Side-chain requirements for a minibinder against a DUF433 protein

The target is a bacterial DUF433 domain-containing protein, or possibly one domain of it. Its site is a mostly helical, largely nonpolar surface that also takes in a short loop and the N-terminal segment.

Target sequence: MENINLKTLIERITLNADVCHGKPTIRNMRYPVDMILDLLASGMSFDEIKEDYPSIEDADILACLAFASRLTQVKTIQRLVV

The starting design is an 80-residue helical minibinder: SEEDEEDEEELREEFEKQLAEVREIKEEYRRKGKLEPGSLAAVILKMYIVVAKLFADKGQYKKAINLLAVGKRQFKKMAS

Backbone model:
Amino acid sequence: MENINLKTLIERITLNADVCHGKPTIRNMRYPVDMILDLLASGMSFDEIKEDYPSIEDADILACLAFASRLTQVKTIQRLVV
Amino acid sequence: SEEDEEDEEELREEFEKQLAEVREIKEEYRRKGKLEPGSLAAVILKMYIVVAKLFADKGQYKKAINLLAVGKRQFKKMAS
Repeated sequence: MENINLKTLIERITLNADVCHGKPTIRNMRYPVDMILDLLASGMSFDEIKEDYPSIEDADILACLAFASRLTQVKTIQRLVV
Repeated sequence: SEEDEEDEEELREEFEKQLAEVREIKEEYRRKGKLEPGSLAAVILKMYIVVAKLFADKGQYKKAINLLAVGKRQFKKMAS
């Protein structure tokens, strides 16, 4: 895993009414966050996902995880980061 | 259906077992000084656990178990 800046990961997630009906997506591409989470949940690795979707980067997949996690675990994440 | 309920109970038990295993591995690494608080490995594993629990809360235990497996594999790679 290269140098991933956790503070800027969430900025990769976009909310645009004209993209995927306003669902959260990666960098205004037509890749919804929930699609990425479902791929991971099917057992796919980062490399397998990137093989199928070459425009997606490791940081994009991490951003999807961080977005989902942030909604429910802000206090826990603060303890882990500190 | 009742068949789905029986399958769900087995999958819920498997999810709980896998979650306990992931937590045990995390604690082992922390106890041995192989896991720094706030490290990328620690944060990523926590994100996988949180997301796995979100899927489990929706009854999607197969997906939750898969997320724990992927997360555990990536954690061991990063923390070694």

All structures and binding outcomes described here are computational predictions, not measurements. Each variant is compared with its parent, the best design at that point. Residues belong to the binder unless assigned to the target.

1. Leu40Glu and Ile44Thr replace side chains that rest on target Leu6 and Leu62, respectively. The calculation disfavors the pair. Thr44 retains its partner and Lys77 gains a salt bridge to target Asp47, but Glu40 lies against target Ile4, close to target Glu2. Repulsion between the glutamates is a plausible cost, although neither mutation is isolated.

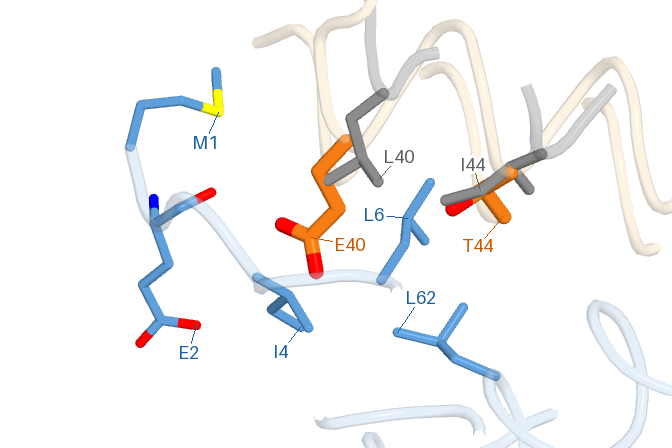
Leu40Glu and Ile44Thr near target Glu2, Ile4, Leu6 and Leu62, with old side chains gray, new ones orange and target residues blue. Only one of the repeated predictions is pictured each time, with dashes for its possible hydrogen bonds; only those that persist from model to model count as bonds in the text.

2. Lys46Leu, Met47Lys, Lys62His and Asn66Phe are combined. Met47 covers target Leu65, Ala66 and Ser69, Asn66 hydrogen-bonds to the backbone of target Ala41, Lys46 grazes target Gln73, and Lys62 has no stable partner. This variant is strongly disfavored, and no reliable complex emerges. Burying a charge at 47 and losing the hydrogen bond at 66 could both contribute.

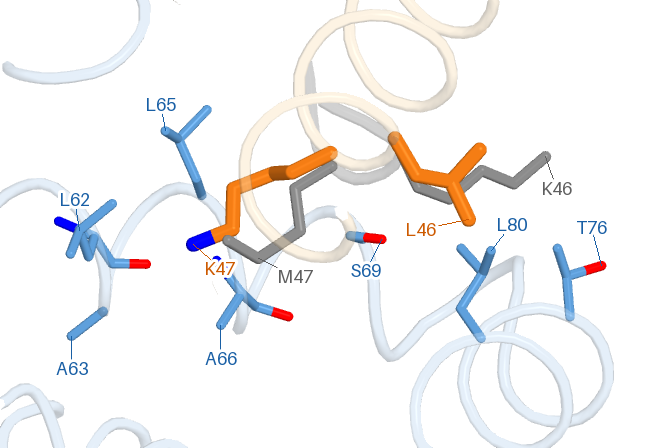
Met47Lys and Lys46Leu overlaid on the parent's pose, near target Leu65, Ala66 and Ser69.

3. Gly38Arg, Ile44Phe, Asn66Gly and Gln74Trp alter a noncontacting loop residue, the contacts with target Leu62 and Ala41, and a faint touch on target Met1 and Phe46. The calculation heavily disfavors the set and leaves the binder's placement uncertain. The aromatic rings may crowd the interface, while glycine may destabilize helix 3.

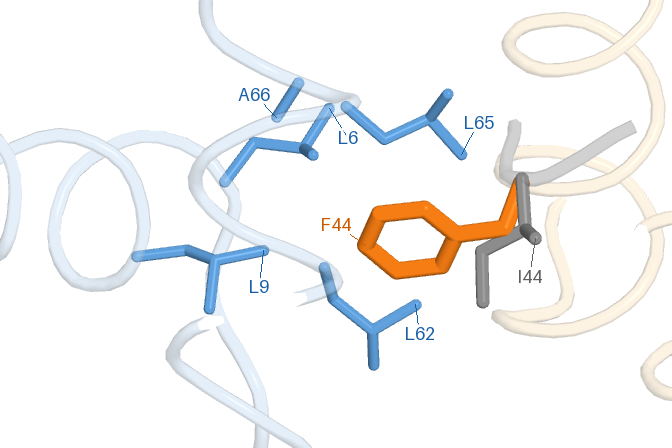
Ile44Phe beside target Leu6, Leu9, Leu62 and Leu65.

4. Leu54His alone changes a helix 2 residue lying against target Thr72. It is strongly disfavored, with no dependable binding geometry. The flat, more polar imidazole probably cannot reproduce leucine's packing, either against the target or within the binder.

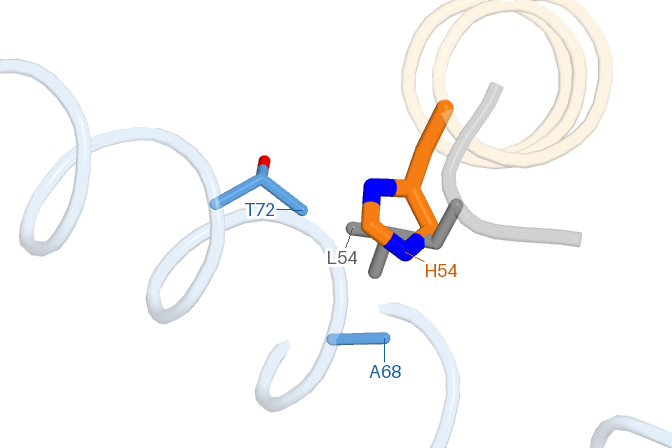
Leu54His beside target Ala68 and Thr72.

5. Phe55Ile and Leu67His change two residues that flank target Ala41 and also reach target Leu37 and Leu40, respectively. The pair is disfavored by a wide margin and cannot be placed reliably. A smaller side chain and a more polar one together probably disrupt the nonpolar enclosure of the alanine.

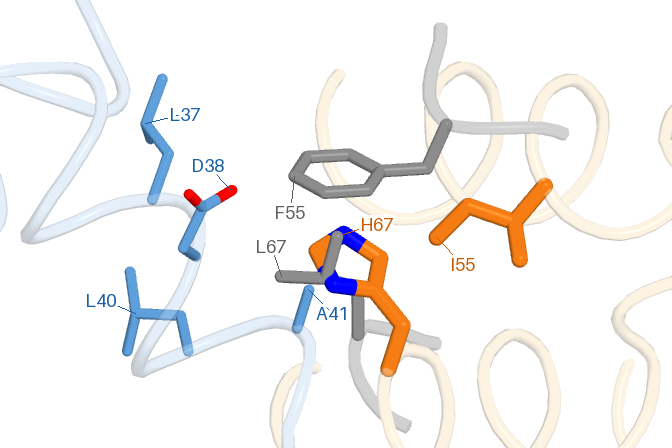
Phe55Ile and Leu67His around target Leu37, Leu40 and Ala41.

6. Lys26Met replaces a helix 1 lysine that has no lasting contact with the target. The calculation favors it, and this variant becomes the parent. Met26 makes no stable contact either, so the interface does not explain the gain; an effect on the binder's own fold is possible.

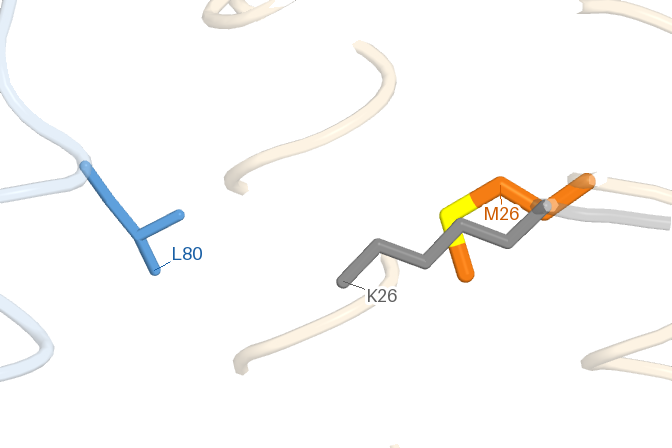
Lys26Met shown with target Leu80.

7. Ile44Tyr, Leu54Ile, Asn66Leu and Leu67Met affect residues that between them contact target Leu62, Thr72, Ala41 and Leu40. The combination is strongly disfavored, and its bound arrangement is unresolved. Leucine cannot supply the side-chain hydrogen bond of Asn66, and the other shapes may fit poorly, but their effects cannot be separated.

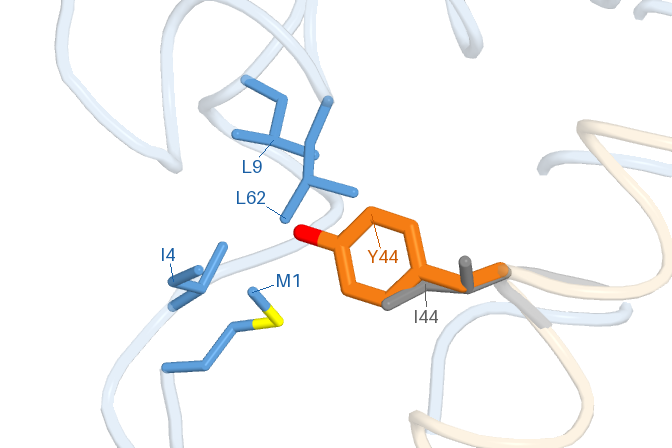
Ile44Tyr overlaid on the parent's pose, near target Met1, Ile4, Leu9 and Leu62.

8. Lys46Ile changes a residue with no steady partner, and Val70Leu one that sits on target Gly43. The calculation disfavors them heavily. Ile46 remains unengaged, while Leu70 meets target Leu40 instead of the glycine. The longer side chain may hinder close approach to the target loop, although losing Lys46 could also matter indirectly.

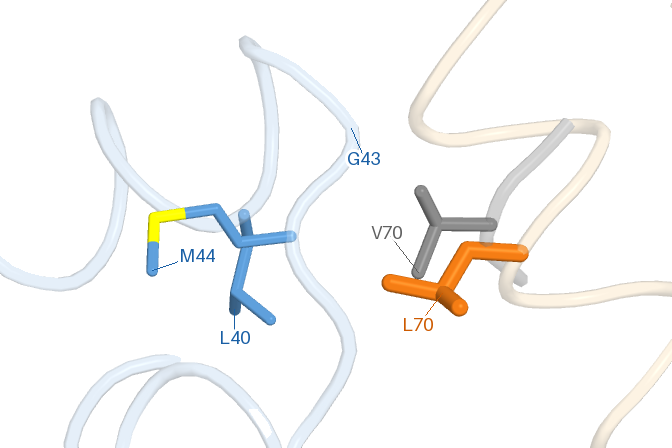
Val70Leu beside target Leu40, Gly43 and Met44.

9. Ile44Asn and Met47Tyr replace the residue on target Leu62 and the one on target Leu65 and Ala66. This variant is strongly disfavored. The contacts nevertheless persist, and Tyr47 also reaches target Ser69, so they alone do not explain the result. An amide against leucine, or a rigid ring replacing flexible methionine, may touch the surface without suiting it.

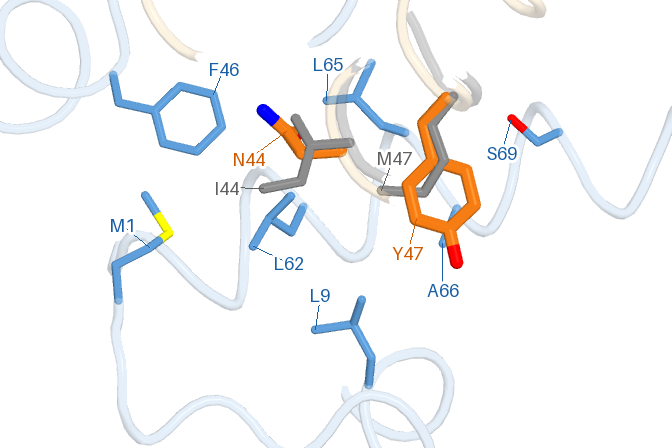
Met47Tyr and Ile44Asn near target Leu62, Leu65, Ala66 and Ser69.

10. Ile44Leu, Tyr48Asn, Asn66Asp and Arg73Lys alter packing against target Leu62 and Leu65, the hydrogen bond to target Ala41, and a glancing contact with target Gly43. The calculation strongly disfavors the set and finds no trustworthy pose. Asparagine offers less nonpolar surface than tyrosine, and aspartate cannot donate a hydrogen bond to a backbone carbonyl; either could be costly.

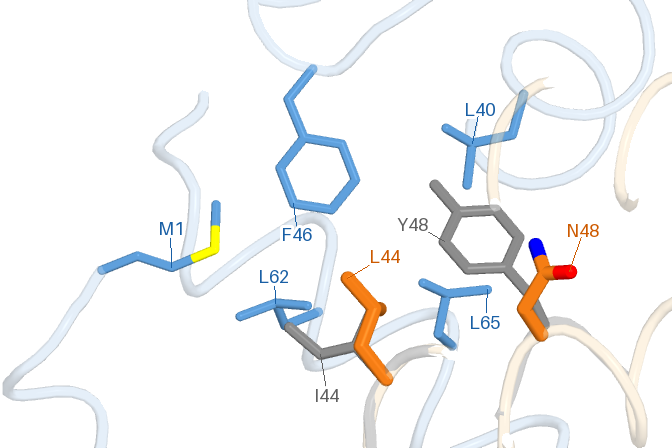
Ile44Leu and Tyr48Asn overlaid on the parent's pose, near target Phe46, Leu62 and Leu65.

11. Lys63Met replaces a helix 3 lysine that forms a salt bridge with target Asp38 and leans on target Ala41. This single mutation is heavily disfavored, leaving the complex ill defined. Because methionine keeps much of lysine's length, the missing charge is the likely cause.

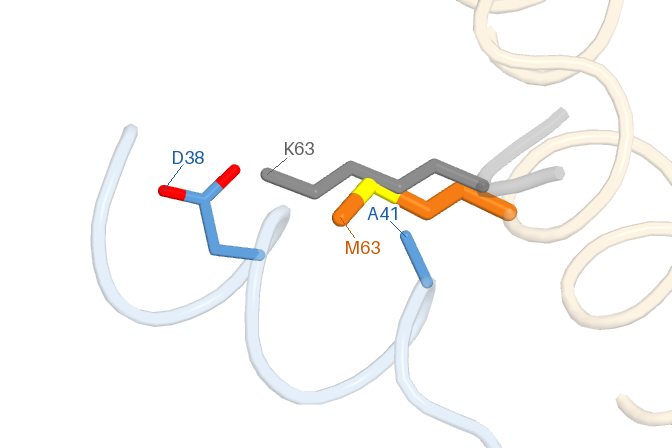
Lys63Met beside target Asp38 and Ala41.

12. Ile44Val, Leu54Tyr, Phe55Ser and Met78Ile change the residues covering target Leu62, Thr72, Leu37, Ala41 and Met1. They are disfavored by a large margin, and no convincing complex results. Serine may leave a cavity where the phenyl ring sits in the parent, and tyrosine may be too bulky at 54.

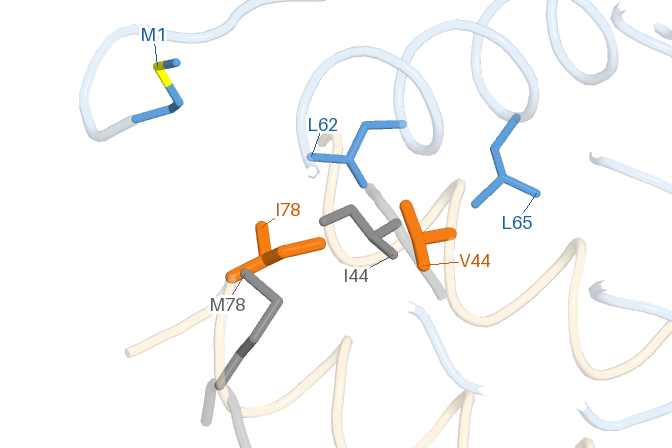
Ile44Val and Met78Ile with target Met1, Leu62 and Leu65.

13. Leu40Val, Met47Gln, Val50Ala and Asn66Asp alter packing against target Leu6, Leu65, Ala66 and Ser69, along with the bond to target Ala41. The calculation strongly disfavors this variant and cannot position it with confidence. Reduced nonpolar surface along helix 2 may compound the loss of a hydrogen-bond donor at 66.

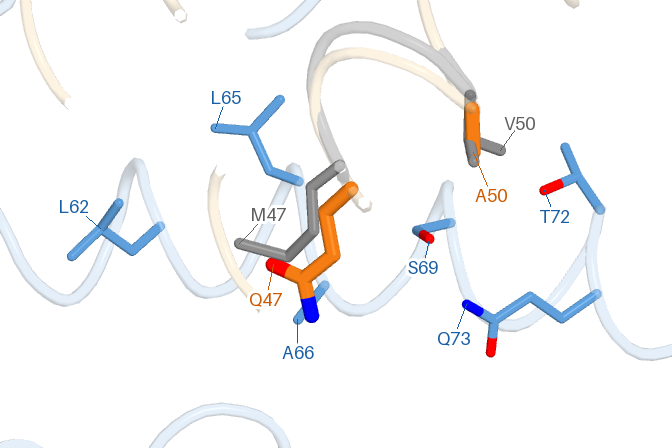
Met47Gln and Val50Ala near target Leu65, Ala66 and Ser69.

14. Leu40Val shortens the side chain on target Leu6, while Lys46Ile replaces an unengaged lysine. The pair is heavily disfavored, with no reliable pose. Valine may lack the necessary reach, and two β-branched residues may weaken helix 2. Since Lys46Ile also appears in variant 8, it could contribute to both results.

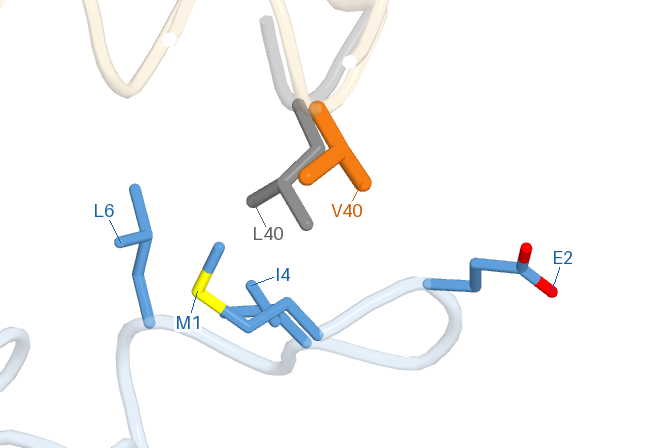
Leu40Val near target Glu2, Ile4 and Leu6.

15. Val51Leu, Leu67Met, Arg73Asn and Gln74Met come together. Val51 rests on target Leu65 and Leu67 on target Leu40 and Ala41, while Arg73 and Gln74 only brush target Gly43 and Met1. The variant is strongly disfavored, and its docking is uncertain. Altered shapes at the two packed positions are plausible, though unproven, causes.

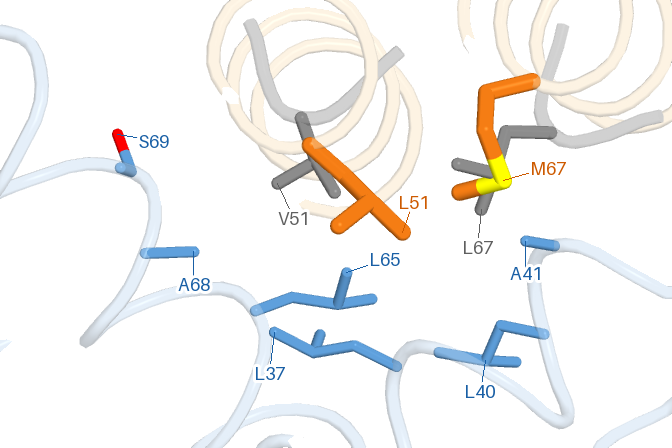
Leu67Met and Val51Leu among target Leu37, Leu40, Ala41 and Leu65.

16. Leu40Lys and Val50Asp put charges in place of side chains touching target Leu6 and Ser69. The calculation favors the pair, and both are carried forward. Lys40 still touches target Leu6 and hydrogen-bonds to the backbone of target Glu2 and Ile4, while Asp50 hydrogen-bonds to target Ser69. Ile44 additionally reaches target Leu6, and Val51 reaches target Leu37 and Ala68. Satisfying the target's polar groups probably helps, though neither mutation can be credited alone.

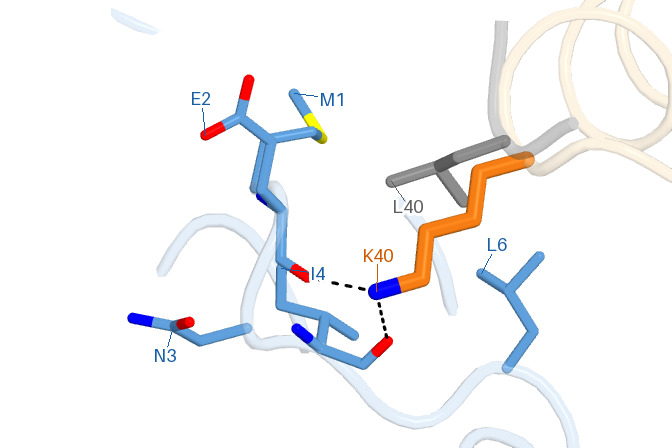
Leu40Lys beside target Glu2, Ile4 and Leu6.

17. Glu5Pro, Ile44Thr, Tyr48Phe and Gln74Ala are introduced. In the parent, Glu5 has no stable partner, Ile44 meets target Leu6 and Leu62, Tyr48 meets target Leu65, and Gln74 meets target Met1 and Phe46. This variant is favored and becomes the parent. Phe48 now lies among target Leu40, Phe46 and Leu65, Thr44 keeps only target Leu62, and Pro5 and Ala74 make no steady contact. Lys40 trades its previous contacts for a backbone-to-backbone hydrogen bond with target Glu2, while Val43 gains target Ile4 and Asn66 gains target Ser42. Removing the hydroxyl may let the ring at 48 settle into the nonpolar patch, but the other mutations may share the credit.

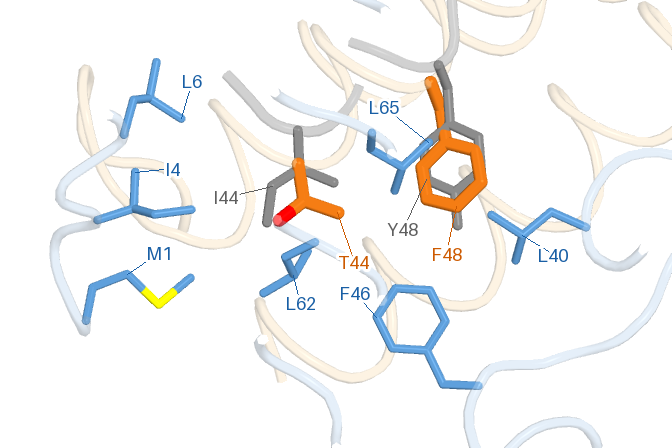
Tyr48Phe and Ile44Thr near target Leu40, Phe46, Leu62 and Leu65.

18. Phe48Thr removes the ring that lies among target Leu40, Phe46 and Leu65. The calculation disfavors it. Thr48 only skims target Leu65, and Leu67 loses target Ala41. A backbone hydrogen bond between Gly38 and target Ile4 and a restored salt bridge between Lys63 and target Asp38 apparently cannot make up for the lost packing.

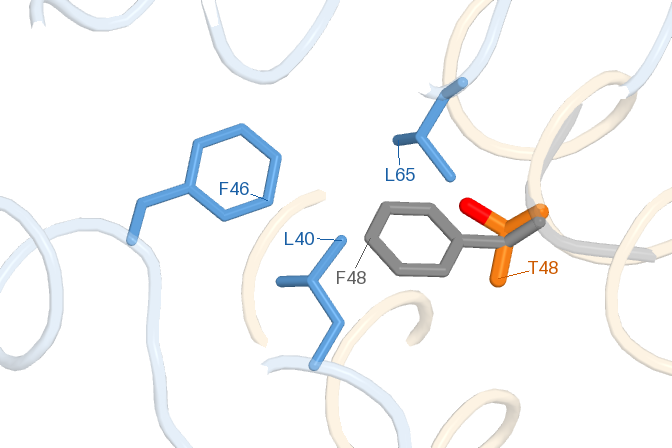
Phe48Thr beside target Leu40, Phe46 and Leu65.

19. Arg73Asn replaces an arginine that now hydrogen-bonds to the backbone of target Gly43. The calculation is essentially indifferent, and the parent is retained. Asn73 has no steady contact, which suggests that this hydrogen bond contributes little.

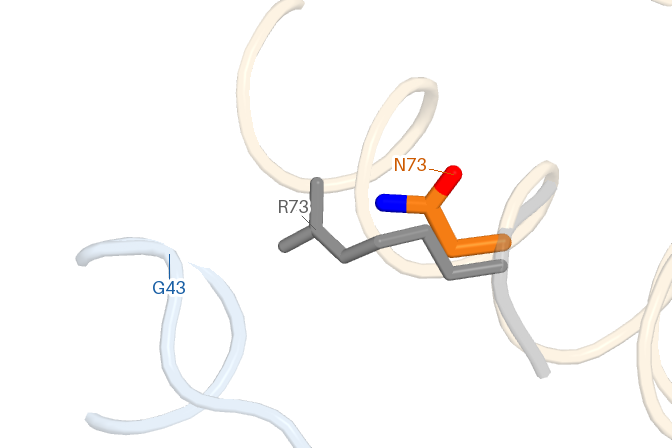
Arg73Asn near target Gly43.

The best design overall is variant 17, which carries Glu5Pro, Lys26Met, Leu40Lys, Ile44Thr, Tyr48Phe, Val50Asp and Gln74Ala. It is strongly favored over the starting design, and its interface is predicted with confidence.

Final sequence: SEEDPEDEEELREEFEKQLAEVREIMEEYRRKGKLEPGSKAAVTLKMFIDVAKLFADKGQYKKAINLLAVGKRAFKKMAS

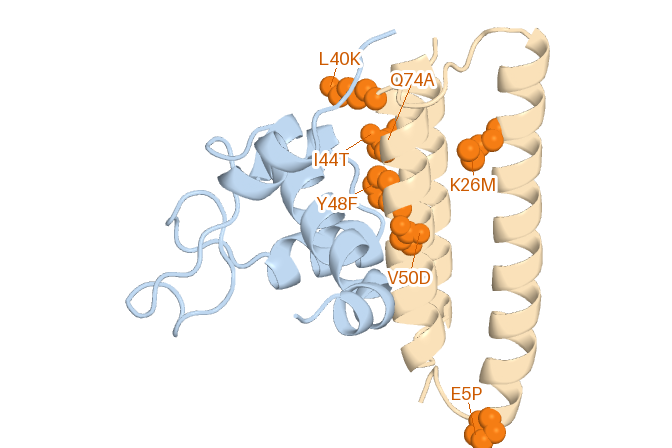
The final complex, with the target pale blue, the binder pale orange and side chains that differ from the start as orange spheres.

Against this target, the predictions favor a nonpolar center supplied by helices 2 and 3. Met47, Phe48 and Val51 surround target Leu65, Leu54 covers target Thr72, Phe55 and Leu67 flank target Ala41, and compact Val70 meets the target loop at Gly43. Single mutations support an aromatic ring over threonine at 48, leucine over histidine at 54, and lysine over methionine at 63, although the final model lacks that lysine's salt bridge. Away from the interface, methionine is preferred to lysine at 26.

Around this center, the predictions favor polar groups with suitable partners, on evidence from combined mutations. Lys40 forms a salt bridge with target Glu2 in the final model, Asp50 hydrogen-bonds to target Ser69, and Asn66 to the backbone of target Ala41. Position 44 accommodates isoleucine or threonine, and position 73 tolerates asparagine. The calculations argue against shrinking the ring at 48 and, more tentatively, against an acid near target Glu2, loss of the amide at 66, and added bulk or polarity in the nonpolar center.